A helical minibinder against a t-SNARE coiled-coil protein

The target is a t-SNARE coiled-coil homology domain-containing protein from the toad Pelobates cultripes. Its sequence, which may represent one domain of the protein, is: MGRTRRPENKQIHRAAPPAPSSGPMDRFLQTPLGPSREAPLSPASSCSEQEQPTLADIGAEIRRLAANMVTKSDLQSMTATLTASLTSADTALRTDIEAQDGCIQALETQAHATQHQASATDTALTRQGNMLLALRRQVEDLDNRSCRSNIQIRGVP

The starting binder, a minibinder of 66 residues, is: MLPRSRMRKKRLKDKLAANQKLQKTFKDASDALNTGDPSDDELSAGLAAIAKDFDAFVSALARVDQ

Predicted structure:
Amino acid sequence: MGRTRRPENKQIHRAAPPAPSSGPMDRFLQTPLGPSREAPLSPASSCSEQEQPTLADIGAEIRRLAANMVTKSDLQSMTATLTASLTSADTALRTDIEAQDGCIQALETQAHATQHQASATDTALTRQGNMLLALRRQVEDLDNRSCRSNIQIRGVP
Amino acid sequence: MLPRSRMRKKRLKDKLAANQKLQKTFKDASDALNTGDPSDDELSAGLAAIAKDFDAFVSALARVDQ
Repeated sequence: MGRTRRPENKQIHRAAPPAPSSGPMDRFLQTPLGPSREAPLSPASSCSEQEQPTLADIGAEIRRLAANMVTKSDLQSMTATLTASLTSADTALRTDIEAQDGCIQALETQAHATQHQASATDTALTRQGNMLLALRRQVEDLDNRSCRSNIQIRGVP
Repeated sequence: MLPRSRMRKKRLKDKLAANQKLQKTFKDASDALNTGDPSDDELSAGLAAIAKDFDAFVSALARVDQ
């Protein structure tokens, strides 16, 4: 609800703001906010959401004030309301950034663990390669000795 | 994974910067109202500046939702 009509509501216009507009604020105000008539003040705050004005409500109030002559007291009151909303949004954004930092740190830790595992695998593959090379030399040596000292009566090749 | 997480962090920081700019605009307007007796033109200019910065903040929020 934001504003009752104590103020000069000369028209019933508030009934139908224009849908799709070019402005991002108008786009923001248009769709996701208005499940049917969730009431200006949010219906009954049934979901334990505090009764705070939405960004759509704040934008509408700014435009209303800009279109009308306002007193200094009205502007001061609106400034206090906007400051509270912006401070709340600031806190939420900082919390989200901190959560994102935690996610980045977890991904970096996982990447370092994966890189360590890849390095360990590389080392193991090199050792196995060297062992296979040594075994191949052993087989070749045994084969050469067998062939030389066992020049087959059958002439095996 | 990391590139997407870093991009989202950058978008959140852009939102925070827009919010902080709007807070400063409001603070400057509030200080002017408290220390002066602003004319109707000064009030209108202050509201226009607030509306412009508010639109920028809403645009920043919309970009993250994509």

The site is long and mostly helical. The binder's first helix follows the target from K72 to E108, where leucines and isoleucines lie among polar and charged residues. Its second helix mainly meets the largely nonpolar target stretch from L55 to M69. All structures and binding outcomes described here are computed, not measured. Each trial makes one binder mutation in the running best, initially the starting design.

In trial 1, introducing L47V into the second helix leaves predicted affinity about unchanged. Valine retains contact with target L65 and A66 and exchanges target L75 for V70. This nonpolar patch appears to accept the shorter side chain, but the running best keeps leucine.

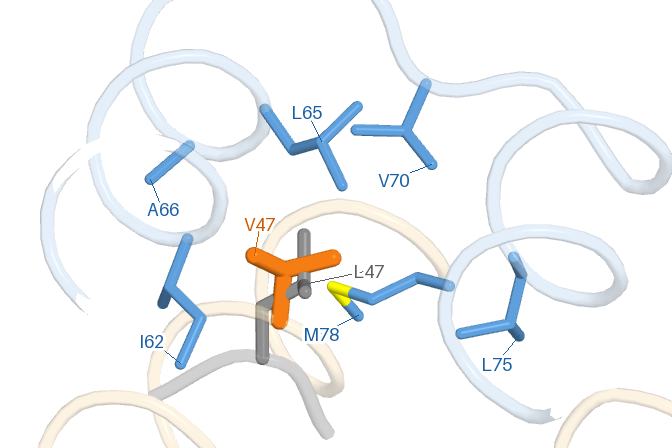
L47V beside target I62, L65, A66, V70, L75 and M78, with the old side chain gray, the new one orange and target residues blue. Here and below, any dashes link polar atoms that lie close in one sampled model; the text follows the consensus of the predictions, so the two can differ.

In trial 2, the first helix is changed by L16Q, with no net effect on predicted binding. Leucine lies against target D90, L93, R94 and I97. Glutamine still meets L93 and I97 and hydrogen-bonds to D90, while binder Q20 replaces Q23 as another partner of that aspartate. The polar bonds may offset the lost packing. The mutation is not kept.

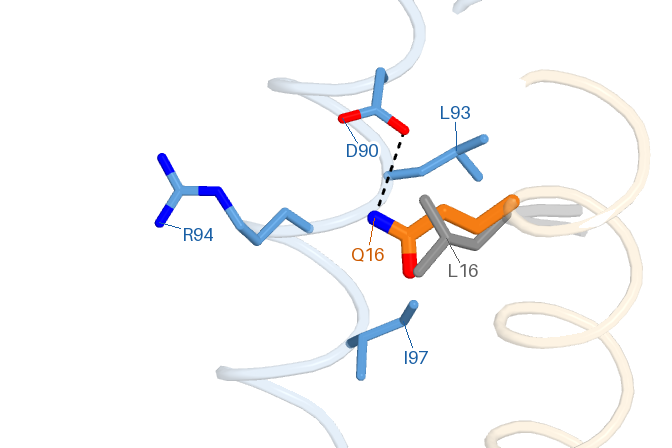
L16Q with target D90, L93, R94 and I97.

For trial 3, the model suggests that F57M leaves affinity about where it was. The phenylalanine, late in the second helix, touches target L55, whereas methionine finds no steady partner. That contact seems to contribute little, though F57 stays.

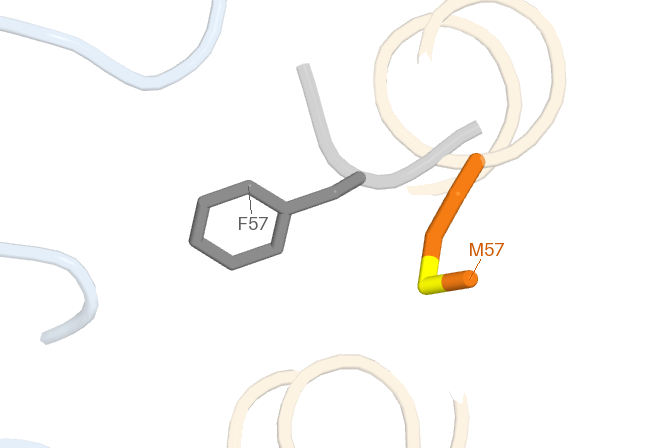
F57M, with the old binder laid onto the new pose and no target residue near enough to draw.

Introducing A29V in trial 4 increases predicted affinity. Alanine at this first-helix position makes no lasting contact, but valine reaches target L75. Binder L43 and L47 gain contacts with target K72 and M78, respectively, while binder L33 and N34 let go of target Q76. The added methyl groups plausibly fill a gap beside a nonpolar side chain. This variant becomes the running best.

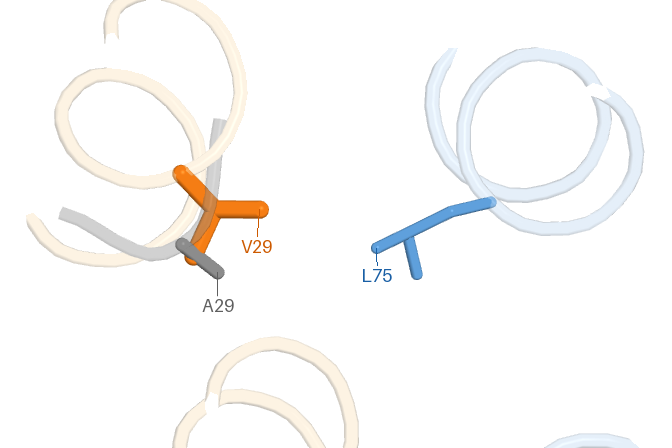
A29V with target L75.

The binder is changed by L16F in trial 5, and a large impairment of predicted binding follows. The ring keeps leucine's contacts with target R94 and I97 but loses D90 and L93, and binder Q23 loses its hydrogen bond to target D90. Since glutamine is tolerated here, the likely difficulty is the ring's rigid bulk. L16 is retained.

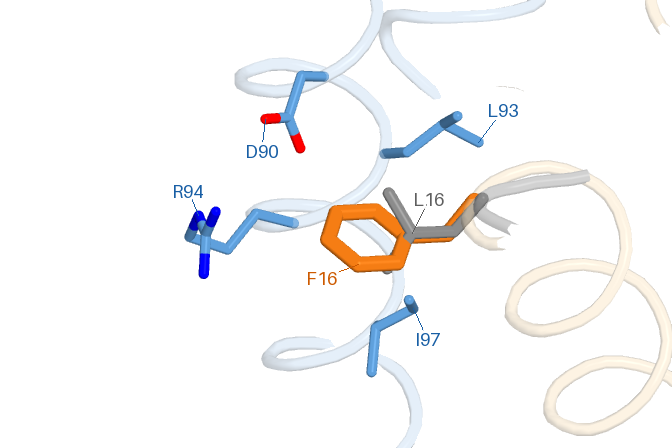
L16F with target D90, L93, R94 and I97.

In trial 6, the model suggests that Q23E leaves affinity lower than before. Glutamine, midway along the first helix, hydrogen-bonds to target D90. Glutamate still touches target L86 and bonds to T87 instead, but it brings a negative charge close to D90. Repulsion probably outweighs the new bond, and the mutation is dropped.

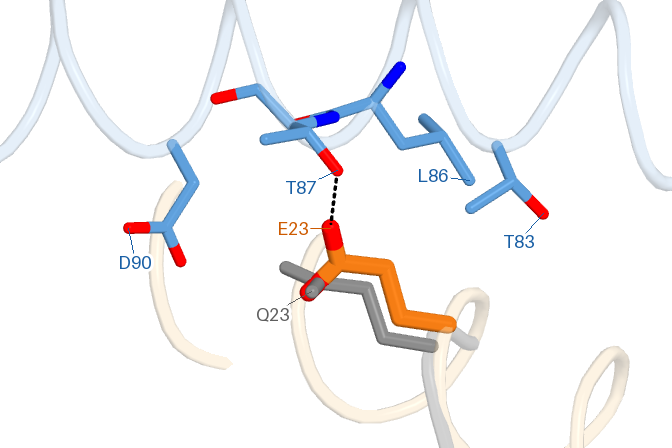
Q23E with target T83, L86, T87 and D90.

Introducing L22I in trial 7 decreases predicted affinity. Both isomers touch target L86 from the first helix, although binder F57 loses its own contact with that residue. Branching nearer the backbone may disturb the local fit, but the direct contacts do not explain the result. Leucine stays.

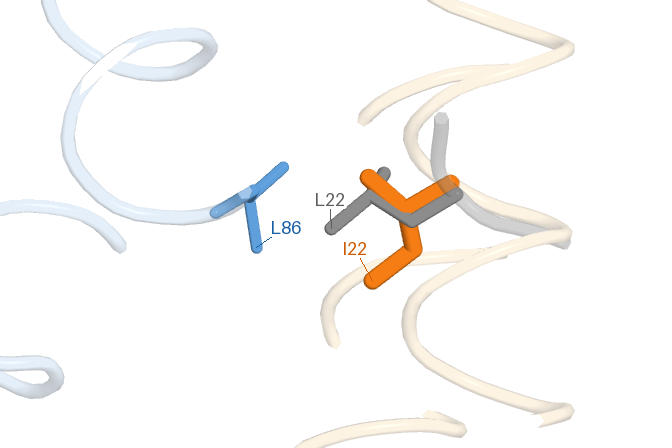
L22I with target L86.

Trial 8 changes the end of the first helix by L33W, with no net effect on modelled binding. Leucine touches target K72 and L75 and makes a backbone hydrogen bond to K72, while tryptophan keeps only L75. Binder L43 also loses target T71 and K72, and binder K13 gains target I97. The contacts leave it unclear why these losses cost so little. The running best stands.

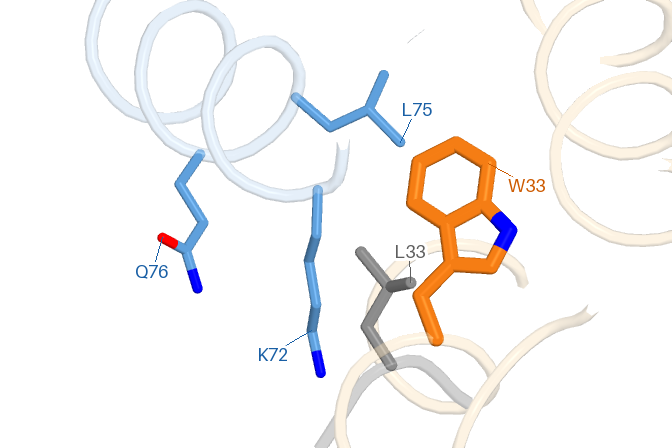
L33W with target K72, L75 and Q76.

For trial 9, the model suggests that I50Q lowers affinity. In the running best, this second-helix isoleucine rests against target M78. Glutamine trades that contact for a hydrogen bond to target T79, and binder P38 and L43 lose touch with target K72. The bond may not repay the cost of drawing an amide out of water into nonpolar surroundings. I50 is kept.

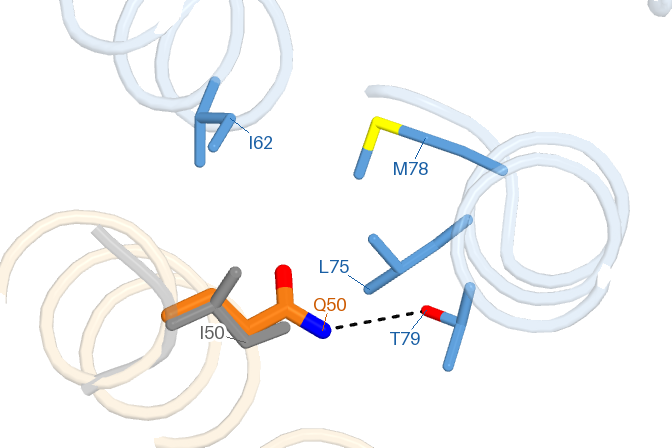
I50Q with target I62, L75, M78 and T79, the old binder laid onto the new pose.

Introducing L43F in trial 10 leaves predicted affinity essentially unchanged. Early in the second helix, leucine meets target V70, T71 and K72, whereas phenylalanine meets T71, K72 and L75. Neighbouring contacts also shift, apparently exchanging one adequate arrangement for another. The mutation is not carried forward.

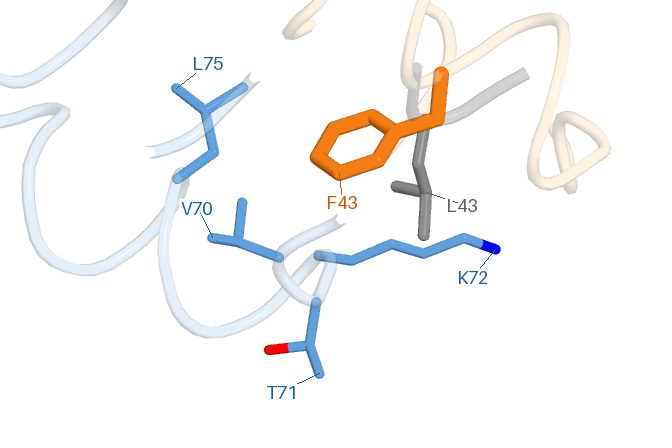
L43F with target V70, T71, K72 and L75.

In trial 11 the binder is changed by L22W, and predicted binding is impaired. Tryptophan keeps target L86 and also reaches I62, but binder K9, N19 and F26 lose contacts with target Q100, D90 and L86, respectively. The large ring may win its extra contact by unsettling the rest of the helix. L22 remains.

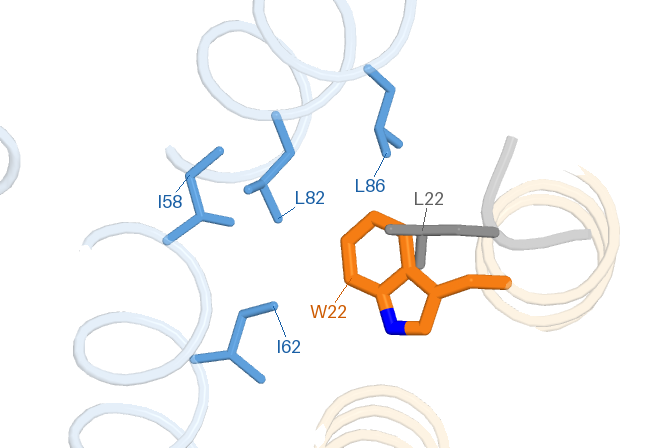
L22W with target I58, I62, L82 and L86.

The model suggests that K9I, in trial 12, leaves affinity far lower than before. Both side chains touch target Q100, D101 and I104 from early in the first helix, but only lysine forms a salt bridge with D101. The hydrogen bonds from binder S5 and R8 to target Q100 also disappear. Nonpolar contact seems a poor substitute for this polar network, and lysine is retained.

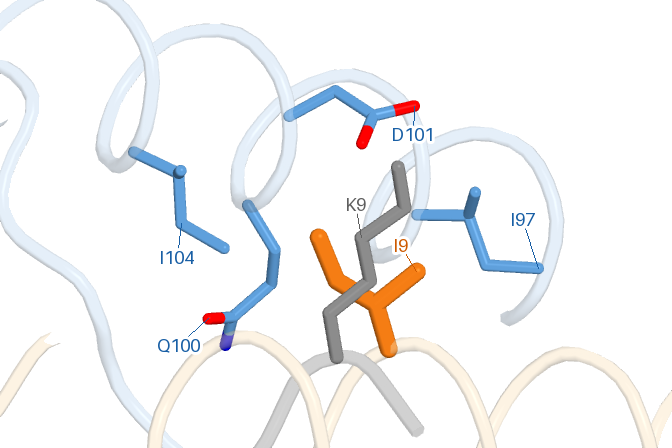
K9I with target I97, Q100, D101 and I104.

Introducing F26V in trial 13 increases predicted affinity. Phenylalanine in the first helix touches target T79, L82 and L86, while valine keeps only T79 and L82. Binder L33 regains target Q76, though some other contacts lapse. The smaller side chain may let the helices settle together with less strain, which the contacts alone cannot establish. The running best now carries A29V+F26V.

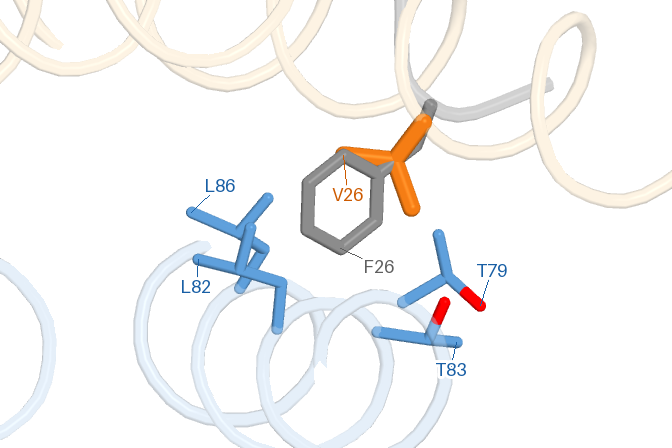
F26V with target T79, L82, T83 and L86.

Trial 14 changes the binder by S59D, with no net effect on computed binding. Neither residue has a steady target partner from this position late in the second helix, which probably explains why the added charge matters little. Serine stays.

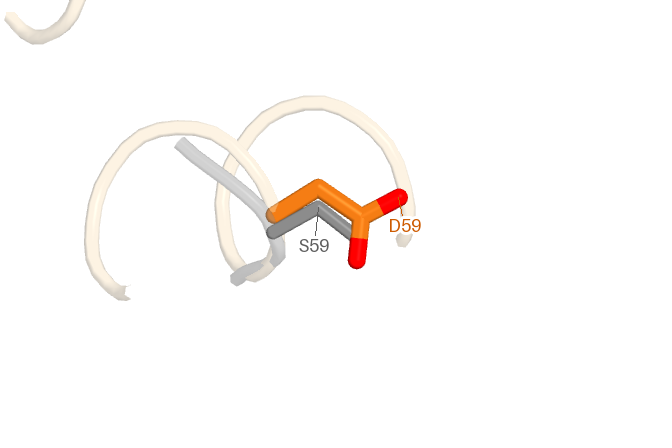
S59D, with no target residue near enough to draw.

In trial 15, the model suggests that K13F leaves affinity roughly where it was. Lysine only grazes target I97 from the first helix, whereas phenylalanine sits against it. Binder L12 and L16 already contact that isoleucine, so further cover may add little. The mutation is set aside.

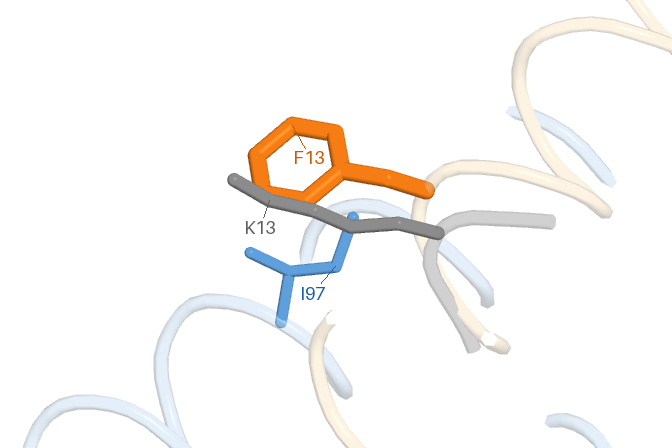
K13F with target I97.

Introducing R6M in trial 16 leaves expected affinity about the same. Near the start of the first helix, arginine's salt bridge with target E108 gives way to a nonpolar contact with target I104. Either the exchange is even or the bridge is worth little. The running best keeps arginine.

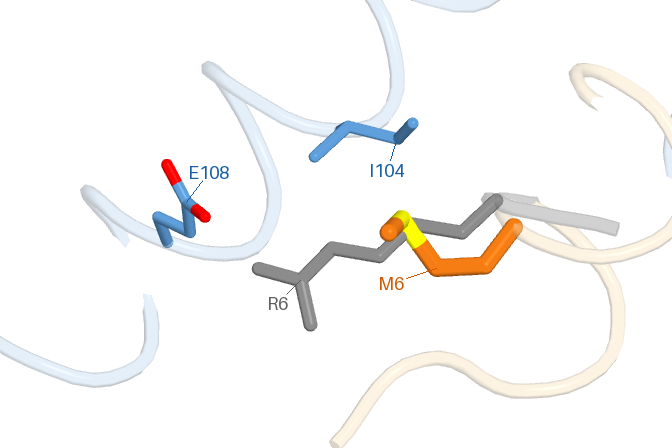
R6M with target I104 and E108.

In trial 17 the second helix is changed by A51M, and no net effect on binding is predicted. Alanine scarcely reaches target I62, while methionine lies against both I62 and A66. Binder D55 gains a salt bridge with target R63, but binder G36 loses its backbone hydrogen bond to target K72. Gains and losses may cancel, and alanine stays.

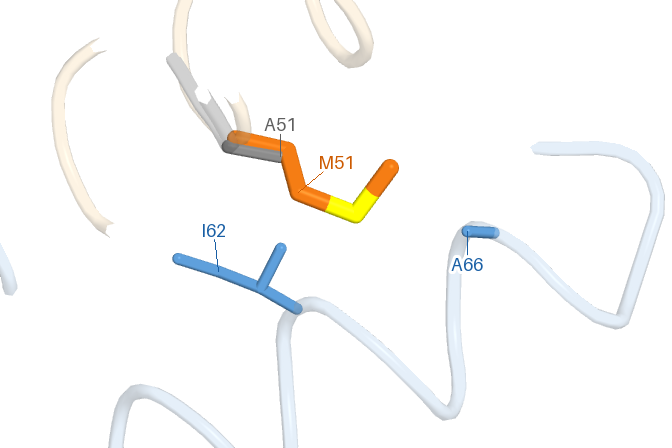
A51M with target I62 and A66.

For trial 18, the model suggests that L22S leaves affinity much as it was. Serine still touches target L86, and binder S30 gains target T79 as binder N19 loses side-chain packing with target L86. Position 22 may tolerate shrinkage better than altered branching or added bulk, although isoleucine and tryptophan were tested before F26V was present. Serine is not adopted.

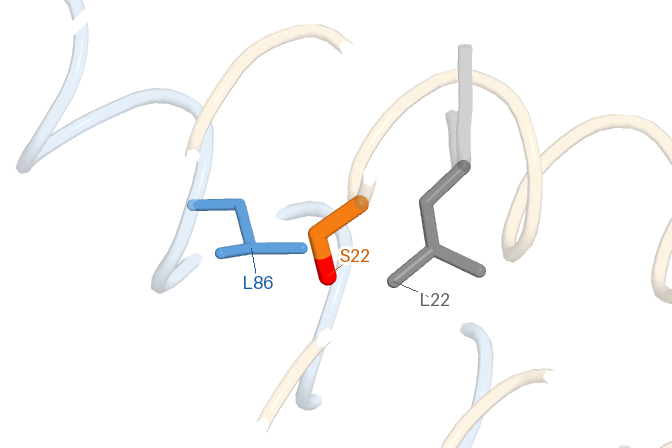
L22S with target L86.

Introducing R6Y in trial 19 leaves predicted affinity about unchanged. Tyrosine replaces the salt bridge to target E108 with a hydrogen bond and leans on target I104. As with methionine, the result suggests that this position can do without a positive charge. R6 remains.

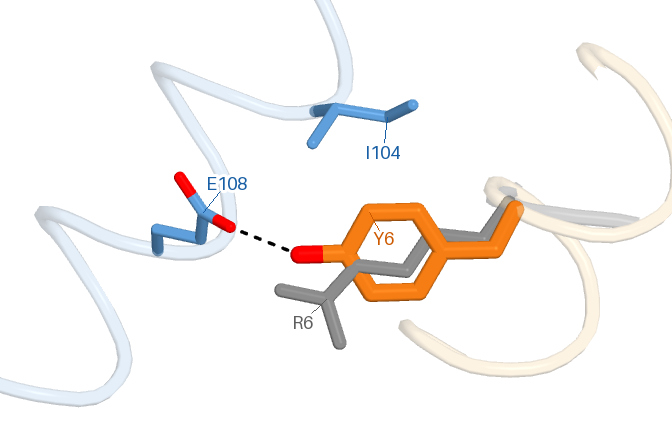
R6Y with target I104 and E108.

The best design overall carries F26V+A29V. It is predicted to bind far better than the start, and its interface is modelled with confidence. Its sequence is: MLPRSRMRKKRLKDKLAANQKLQKTVKDVSDALNTGDPSDDELSAGLAAIAKDFDAFVSALARVDQ

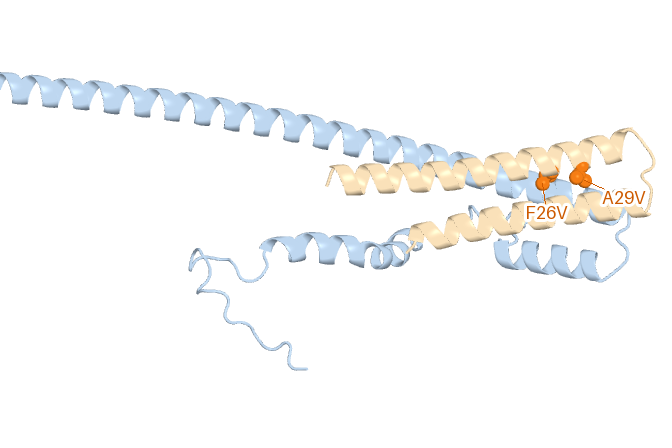
The final complex, with the target pale blue, the binder pale orange and the side chains changed by F26V+A29V as orange spheres.

Against this target, the predictions favor compact nonpolar side chains at binder positions 26 and 29, where valines meet target T79 and L82, and target L75, respectively. They also favor complementary partners for the target's aspartates: lysine at binder position 9 for D101, and a neutral hydrogen-bond donor at position 23 for D90. Binder position 50 does better with nonpolar isoleucine than with glutamine, position 16 accepts leucine or glutamine, and position 22 accepts leucine or serine.

Binder positions 6, 13, 33, 43, 47, 51, 57 and 59 tolerate the substitutions tried without predicted gain, even where contacts are added. The predictions weigh most heavily against phenylalanine at position 16 and against trading the lysine at position 9 for isoleucine. They also disfavor a negative charge beside target D90, and isoleucine or tryptophan at binder position 22.